A phenylalanine exposed on a strand of the TATA-box-binding protein of flowering plants (Mesangiospermae) marked the binding site, a largely nonpolar sheet bordered by loops that carried further phenylalanines. All structures and binding effects described here were predicted by computation, and none was measured.

Target sequence: MNIVSTVNLDCKLDLKAIALQARNAEYNPKRFAAVIMRIREPKTTALIFASGKMVCTGAKSEQQSKLAARKYARIIQKLGFPAKFKDFKIQNIVASCDVKFPIRLEGLAYSHGAFSSYEPELFPGLIYRMRQPKIVLLIFVSGKIVLTGAKVREETYTAFENIYPVLTEFRKVQQ

Starting design, a 65-residue minibinder: MTREEKLKILLKFYRKMRKYYYKLYQKVENSDGGDEDKLFKVAVAFINMEAVMEMIYREFFLDKD

Co-folded model of the target and the binder:
Amino acid sequence: MNIVSTVNLDCKLDLKAIALQARNAEYNPKRFAAVIMRIREPKTTALIFASGKMVCTGAKSEQQSKLAARKYARIIQKLGFPAKFKDFKIQNIVASCDVKFPIRLEGLAYSHGAFSSYEPELFPGLIYRMRQPKIVLLIFVSGKIVLTGAKVREETYTAFENIYPVLTEFRKVQQ
Amino acid sequence: MTREEKLKILLKFYRKMRKYYYKLYQKVENSDGGDEDKLFKVAVAFINMEAVMEMIYREFFLDKD
């Protein structure tokens, strides 16, 4: 599981000053207009913008993502900025699972063409855009699945439960 | 298709997606006023793409030694 979250520190930030004073901070404004900061626990990466908006990635749970975001906010506070912790939001939950049987992706794509994109020369998995819940599934021949687009865990679980009968229907028969 | 061929296709796709988001970010940054909300949304979308690509690579293609 990989959590992407955002929070508004609700203050303007001097990114050059942050990069000079903070450990494990990178800032190259010619390439990217954000400070890149990392902490080890929870092991995460944050992109911090001059507006005070921040995106956090790499946490393995929603609670760990919020904890990491609070730690980044504390670092910014210790550097002398009046950082708040406004509008923390889980933006995306990226998950994976393995059904442990191979899938006939061509057949699945043909049968579910309204939901499916499968161009193996461009991307090795089938892209399944589920409408209810609104989740994108990346389905691989091996039976490995990536699920993305959930803001709560229940959406990820429901999407998997909905796709499982379809995956079983298109199980590749092995000799 | 071999694992190595699938990985080459995945990495090519990743390079295309990185280029797409970089160009999109520059386009928004170079527009009148440089809309901070749009820049941040592009950055979030890029990070979402990175999270997905890392999951595919790490969990499905990288050997666990």

That phenylalanine, target Phe49, lay against Phe40 and Ala43 of the binder's second helix. The helix continued across the sheet through Val44, Ile47, Asn48, Val52, Met55, Ile56 and Phe60. From the binder's first helix, Lys6, Ile9, Leu10 and Phe13 met the target loop around Phe123, while Tyr25 met target Phe32. Each candidate was made from the best design so far, the incumbent, and compared with it. All changes were in the binder.

For the Glu36Asp+Asp37Tyr candidate, predicted affinity fell relative to the starting design. Binder Asp36 kept the contact with target Ser51, added hydrogen bonds to it and reached target Phe49. Binder Tyr37, however, only grazed target Lys53, with which Asp37 had formed a salt bridge, and binder Phe60 lost part of its contact with the sheet. The lost charge pair may have outweighed the new hydrogen bonds, although the changes were not tested separately.

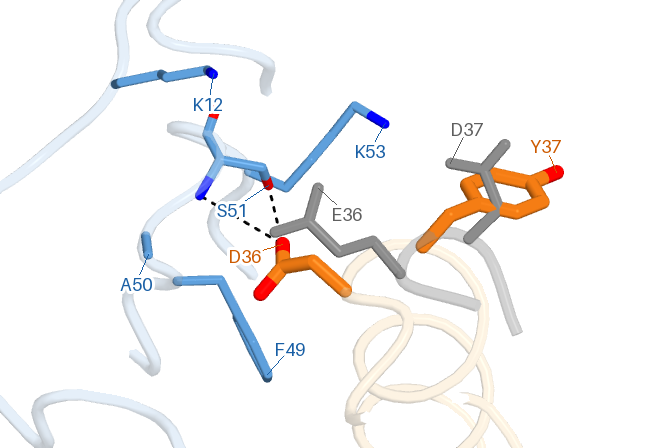
Glu36Asp+Asp37Tyr beside target Phe49, Ser51 and Lys53, with old side chains in gray, new ones in orange and target residues in blue. Dashes in these pictures mark polar contacts in a single prediction; some don't hold up in repeat predictions, and the text doesn't count them.

With Ile9His+Tyr25Leu in place, binding was likely to be far poorer. Binder Ile9 had rested against target Glu121, Leu122 and Phe123, and binder Tyr25 against target Phe32. The candidate could not be placed reliably on the target, so its new contacts were unknown. A polar histidine plausibly suited the greasy loop poorly, but the leucine could also have contributed.

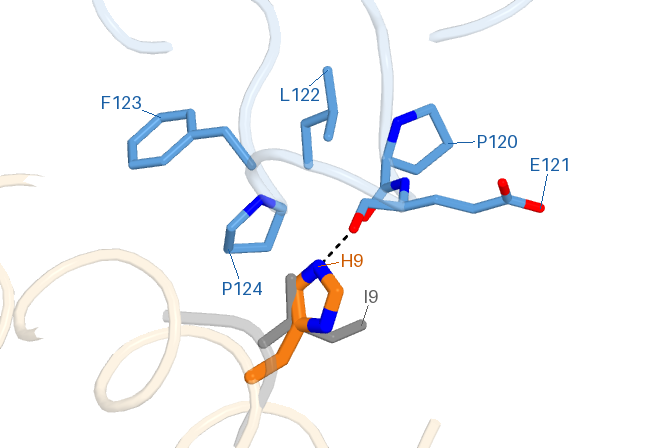
Ile9His and the target loop from Pro120 to Pro124.

Phe40Tyr+Val44Tyr probably impaired binding severely, and the prediction gave no dependable arrangement of the complex. Binder Phe40 had sat among target Thr6, Phe49, Lys53, Met54 and Val55, with binder Val44 one turn away against target Val55 and Gln91. An added hydroxyl and a much larger neighbour may have crowded a helix face that lay close to the sheet.

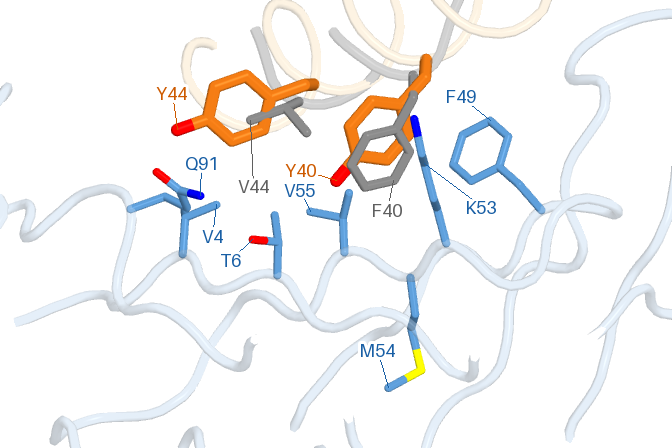
Phe40Tyr+Val44Tyr with target Thr6, Phe49, Val55 and Gln91.

The computed effect of Glu59Tyr+Phe60Trp on target engagement was a large reduction. Binder Tyr59 made hydrogen bonds to target Ser96 and the Cys97 backbone, whereas the glutamate had made only marginal contact. Binder Trp60 kept target Phe140 and reached Pro124, but gave up the phenylalanine's contacts with target Ser96, Lys144, Ile145 and Val146. Two enlarged side chains may have fitted this end of the site badly, despite new polar contacts with target Asn2 and Lys144.

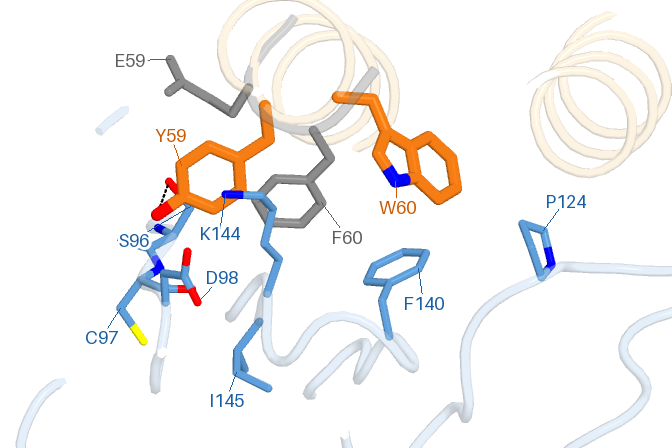
Glu59Tyr+Phe60Trp with target Ser96, Cys97, Pro124, Phe140 and Lys144.

With Glu36Thr+Ala51Gly, the modelled binder appeared to hold the target less tightly. Binder Thr36 touched target Ser51 as the glutamate had. Binder Gly51 lost the alanine's faint contacts with target Val4 and Thr57, and binder Val44 and Phe60 parted from target Val55 and Ile145, respectively. Removing the methyl group may have loosened the packing or the helix, though the threonine's share was unknown.

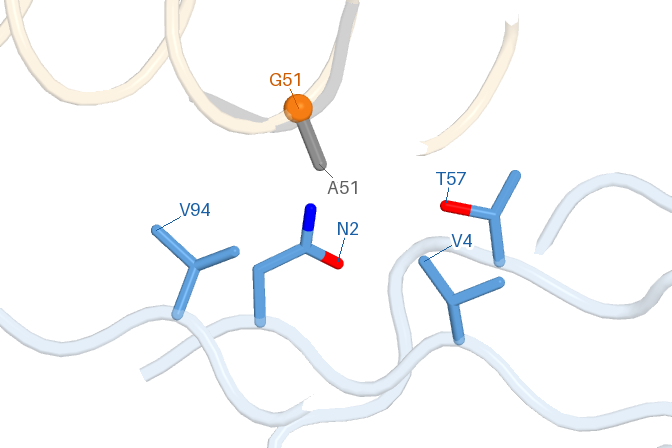
Ala51Gly with target Asn2, Val4, Thr57 and Val94.

Val52Gln+Arg58Ile was expected to lower affinity sharply. Binder Gln52 stayed against target Val94 and Thr148, as the valine had, and added a hydrogen bond to the threonine. Binder position 58 made no lasting contact in either form. The contacts alone did not explain the loss, but burying an amide on a mostly nonpolar surface can cost more than a hydrogen bond returns.

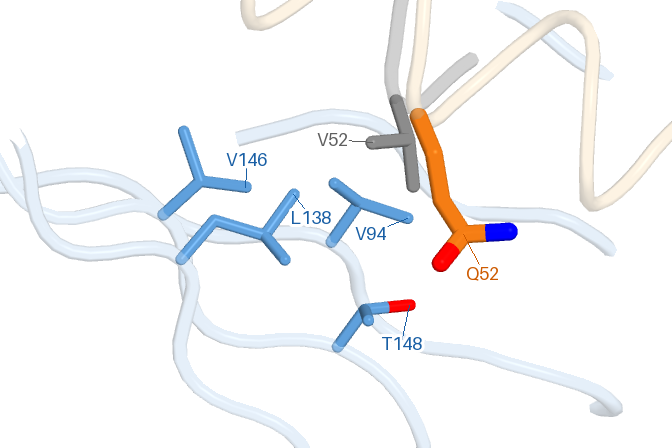
Val52Gln with target Val94, Leu138, Val146 and Thr148.

For Tyr25His+Ile56Lys, predicted affinity fell steeply, and no trustworthy binding geometry emerged. Binder Ile56 had occupied a hydrophobic patch formed by target Phe123, Leu138 and Phe140, where a lysine would presumably have had to bury its charge. The more polar histidine at binder position 25 may also have weakened the contact with target Phe32.

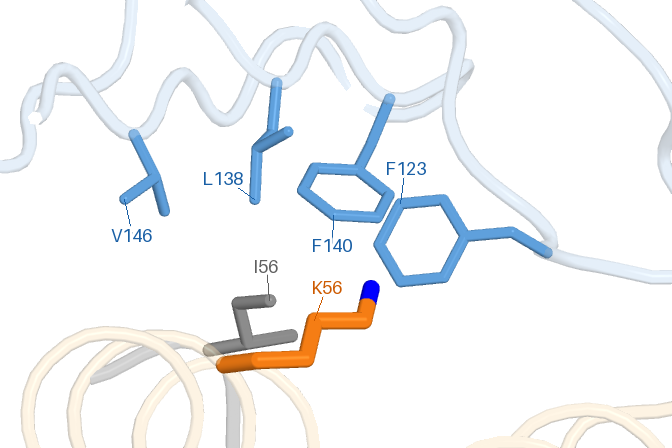
Ile56Lys with target Phe123, Leu138, Phe140 and Val146.

Once Glu36Trp+Phe40His was made, binding was predicted to be much poorer, with the binder's placement left uncertain. Binder Glu36 had lain beside target Ser51, and binder Phe40 in the patch around target Phe49 and Val55. A smaller, more polar ring may have filled that patch inadequately, but its effect could not be separated from that of the bulky tryptophan.

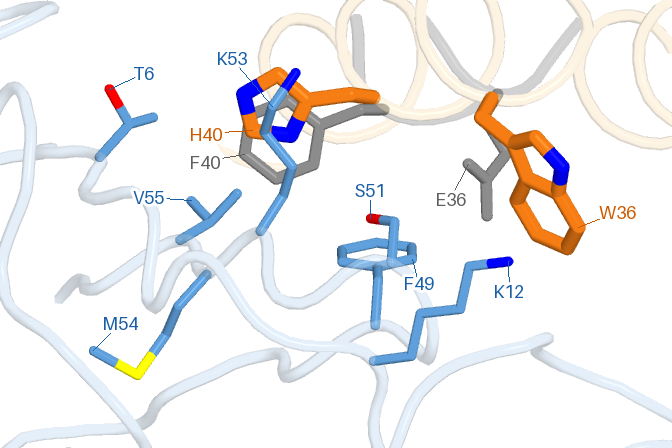
Glu36Trp+Phe40His with target Lys12, Phe49, Ser51 and Val55.

Leu10Ala+Glu59Tyr probably weakened binding greatly, according to the prediction. Binder Leu10 had covered target Phe123 and Pro124, whereas alanine scarcely reached the proline. Binder Tyr59 spread over target Ser96, Cys97, Asp98 and Lys144 and formed hydrogen bonds, while binder Met55 lost target Ala95, as in the earlier Tyr59 candidate. Either the uncovered loop or displacement by the tyrosine could have been responsible.

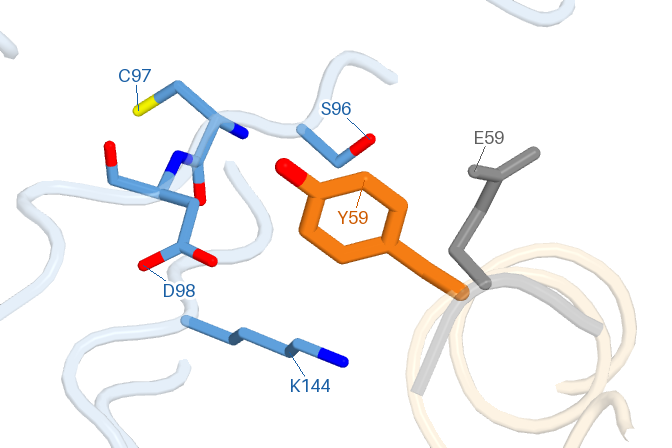
Glu59Tyr with target Ser96, Cys97, Asp98 and Lys144.

Computed target engagement with Lys6Ile+Val44Ile was comparable to that of the incumbent, which remained the starting design. Binder Ile6 kept the contact with target Pro124, and binder Ile44 exchanged target Val55 and Gln91 for Thr6. Binder Glu59 gained polar contacts with target Ser96 and Lys144 as Phe60 lost some of its own contacts, so gains and losses may have cancelled.

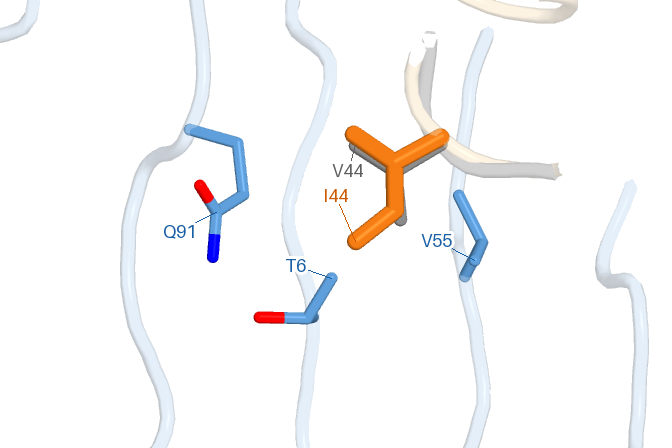
Val44Ile with target Thr6, Val55 and Gln91.

With Glu29Phe+Ile47Tyr, the binder appeared in the model to bind about as tightly, and neither change was retained. Binder Phe29 reached target Ala33 from a position that had lacked steady contact. Binder Tyr47 kept target Leu47 and Thr57 but lost the isoleucine's contacts with target Val4 and Val55. The added loop contact, with new hydrogen bonds from binder Glu36 to target Ser51, may have offset poorer coverage of the sheet.

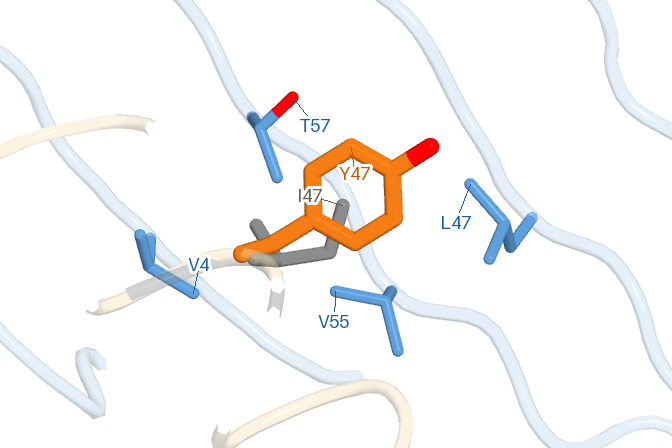
Ile47Tyr with target Val4, Leu47, Val55 and Thr57.

Tyr25Met+Ala43Gly was expected to raise affinity, and this candidate became the incumbent. Where the tyrosine had met only target Phe32, binder Met25 also reached target Ala33 and Phe49, while binder Gly43 largely gave up the alanine's contact with Phe49. Binder Tyr22 gained target Arg31 and Phe32, and binder Gln26 hydrogen-bonded to the target Lys30 backbone, although binder Phe40 lost target Val55. The flexible methionine and the room left by glycine may together have let the first helix settle against this loop.

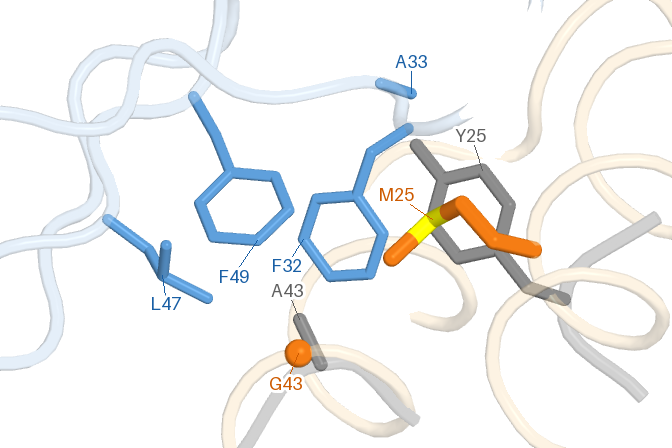
Tyr25Met+Ala43Gly with target Phe32, Ala33, Leu47 and Phe49.

For Leu39Tyr+Val44Ile, predicted affinity dropped relative to the new incumbent. Binder position 39 shifted its contact from target Ala33 to Phe49, and position 44 from target Val55 to Thr6, while binder Phe40 regained target Val55. Because Val44Ile had been part of a neutral pair earlier, the tyrosine was the likelier cause, though the background had since changed.

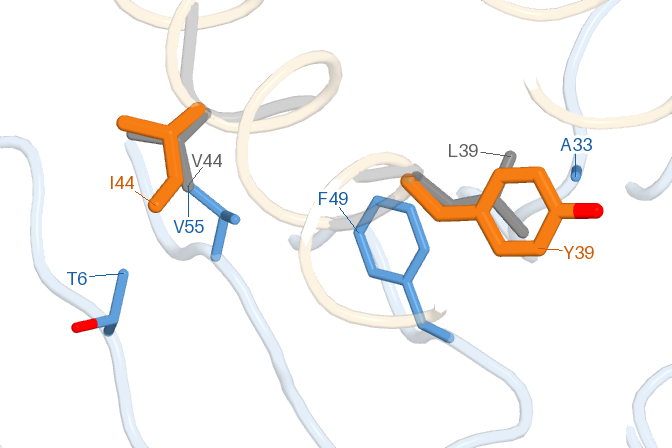
Leu39Tyr+Val44Ile with target Thr6, Ala33, Phe49 and Val55.

With Tyr22Ala+Glu36Gly introduced, binding was predicted to be comparable, and the incumbent stood. Binder Ala22 retained only a trace of the tyrosine's contact with target Arg31 and none with Phe32. Binder Gly36 lost both a salt bridge to target Lys12 and the contact with Ser51, while binder Met1 picked up target Pro120. The lost contacts lay at the rim and perhaps contributed little.

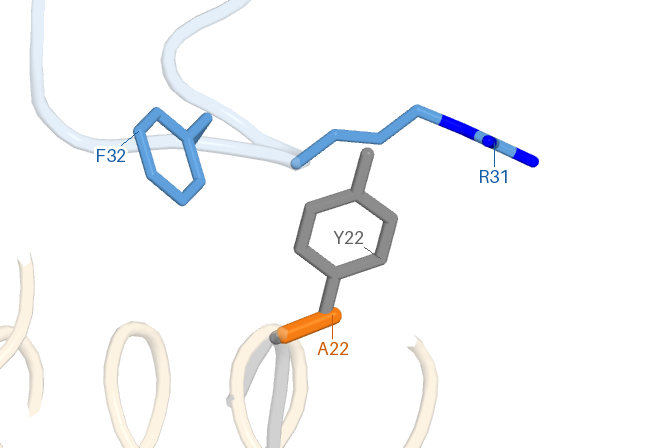
Tyr22Ala with target Arg31 and Phe32.

Glu59Asp+Phe60Val probably improved binding, as computed, and both changes were carried forward. Binder Asp59 kept the backbone hydrogen bond to target Lys144 and added a hydrogen bond to target Ser96. Binder Val60 still touched target Phe140 and Lys144 but no longer Ile145 or Val146. Meanwhile, binder Ile56 reached target Val146 and binder Phe61 reached target Pro124, suggesting that shorter side chains let the helix end sit more snugly.

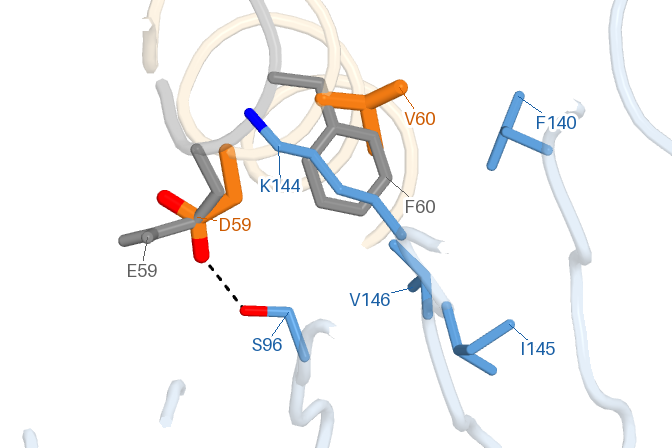
Glu59Asp+Phe60Val with target Ser96, Phe140, Lys144 and Val146.

Ile9Val+Tyr22Glu left modelled target engagement about level with the incumbent and was not adopted. Binder Val9 lost target Glu121 but preserved the nonpolar contacts with Leu122 and Phe123. Binder Glu22 replaced the tyrosine's packing against target Arg31 and Phe32 with a salt bridge to the arginine, apparently an even trade overall.

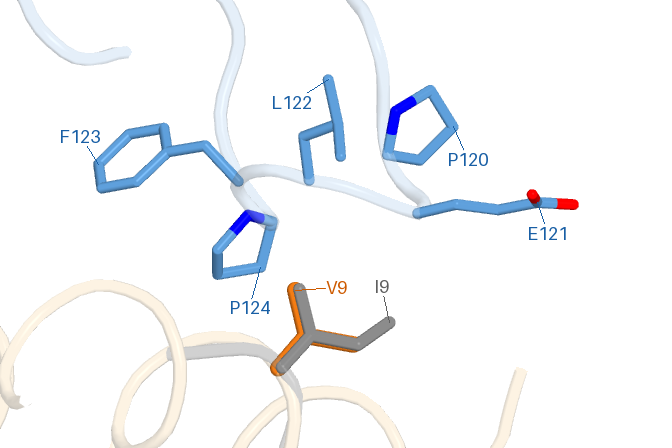
Ile9Val with target Glu121, Leu122 and Phe123.

The best design overall carried Tyr25Met+Ala43Gly+Glu59Asp+Phe60Val. It was predicted to bind far better than the starting design, and its interface was modelled with confidence.

Final sequence: MTREEKLKILLKFYRKMRKYYYKLMQKVENSDGGDEDKLFKVGVAFINMEAVMEMIYRDVFLDKD

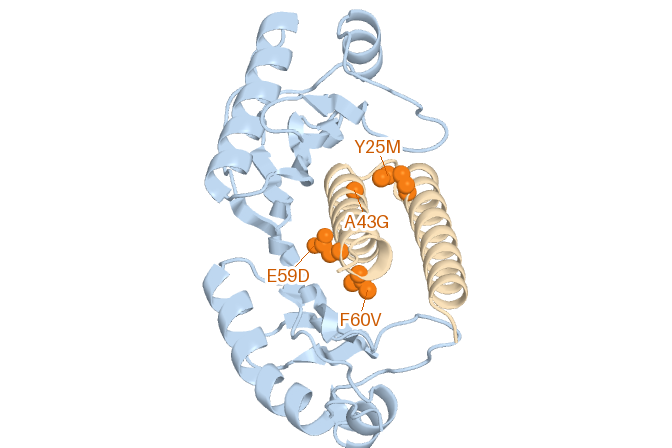
The final complex, with the target in pale blue, the binder in pale orange and side chains that differ from the start as orange spheres.

Taken together, the predictions favored a helix presenting a nonpolar face to the target's sheet. Binder Phe40, Val44 and Ile47 covered the region around target Phe49 and Val55, and binder Val52, Met55 and Ile56 the region around target Val94, Phe140 and Val146. Polar residues accompanied this face where they had partners: binder Asp37 with target Lys53, binder Asn48 with target Asn92, and binder Asp59 with target Ser96. At the flanks, the predictions favored aliphatic side chains at binder positions 9 and 10, beside Phe13, against the target's Phe123 loop. They also favored binder Met25 paired with Gly43 near target Phe32 and Phe49, and the compact binder pair Asp59 and Val60 at the helix end. Binder positions 6, 22 and 36 appeared more permissive.

Because changes came in pairs, the cautions for single positions remained inferences. The predictions argued against polar or charged side chains at binder positions 9, 40, 52 and 56, against trimming Leu10 or Ala51, against removing the charge at 37, and against larger aromatic side chains at 39, 44, 59 and 60. They appeared to favor a close nonpolar fit over additional hydrogen bonds.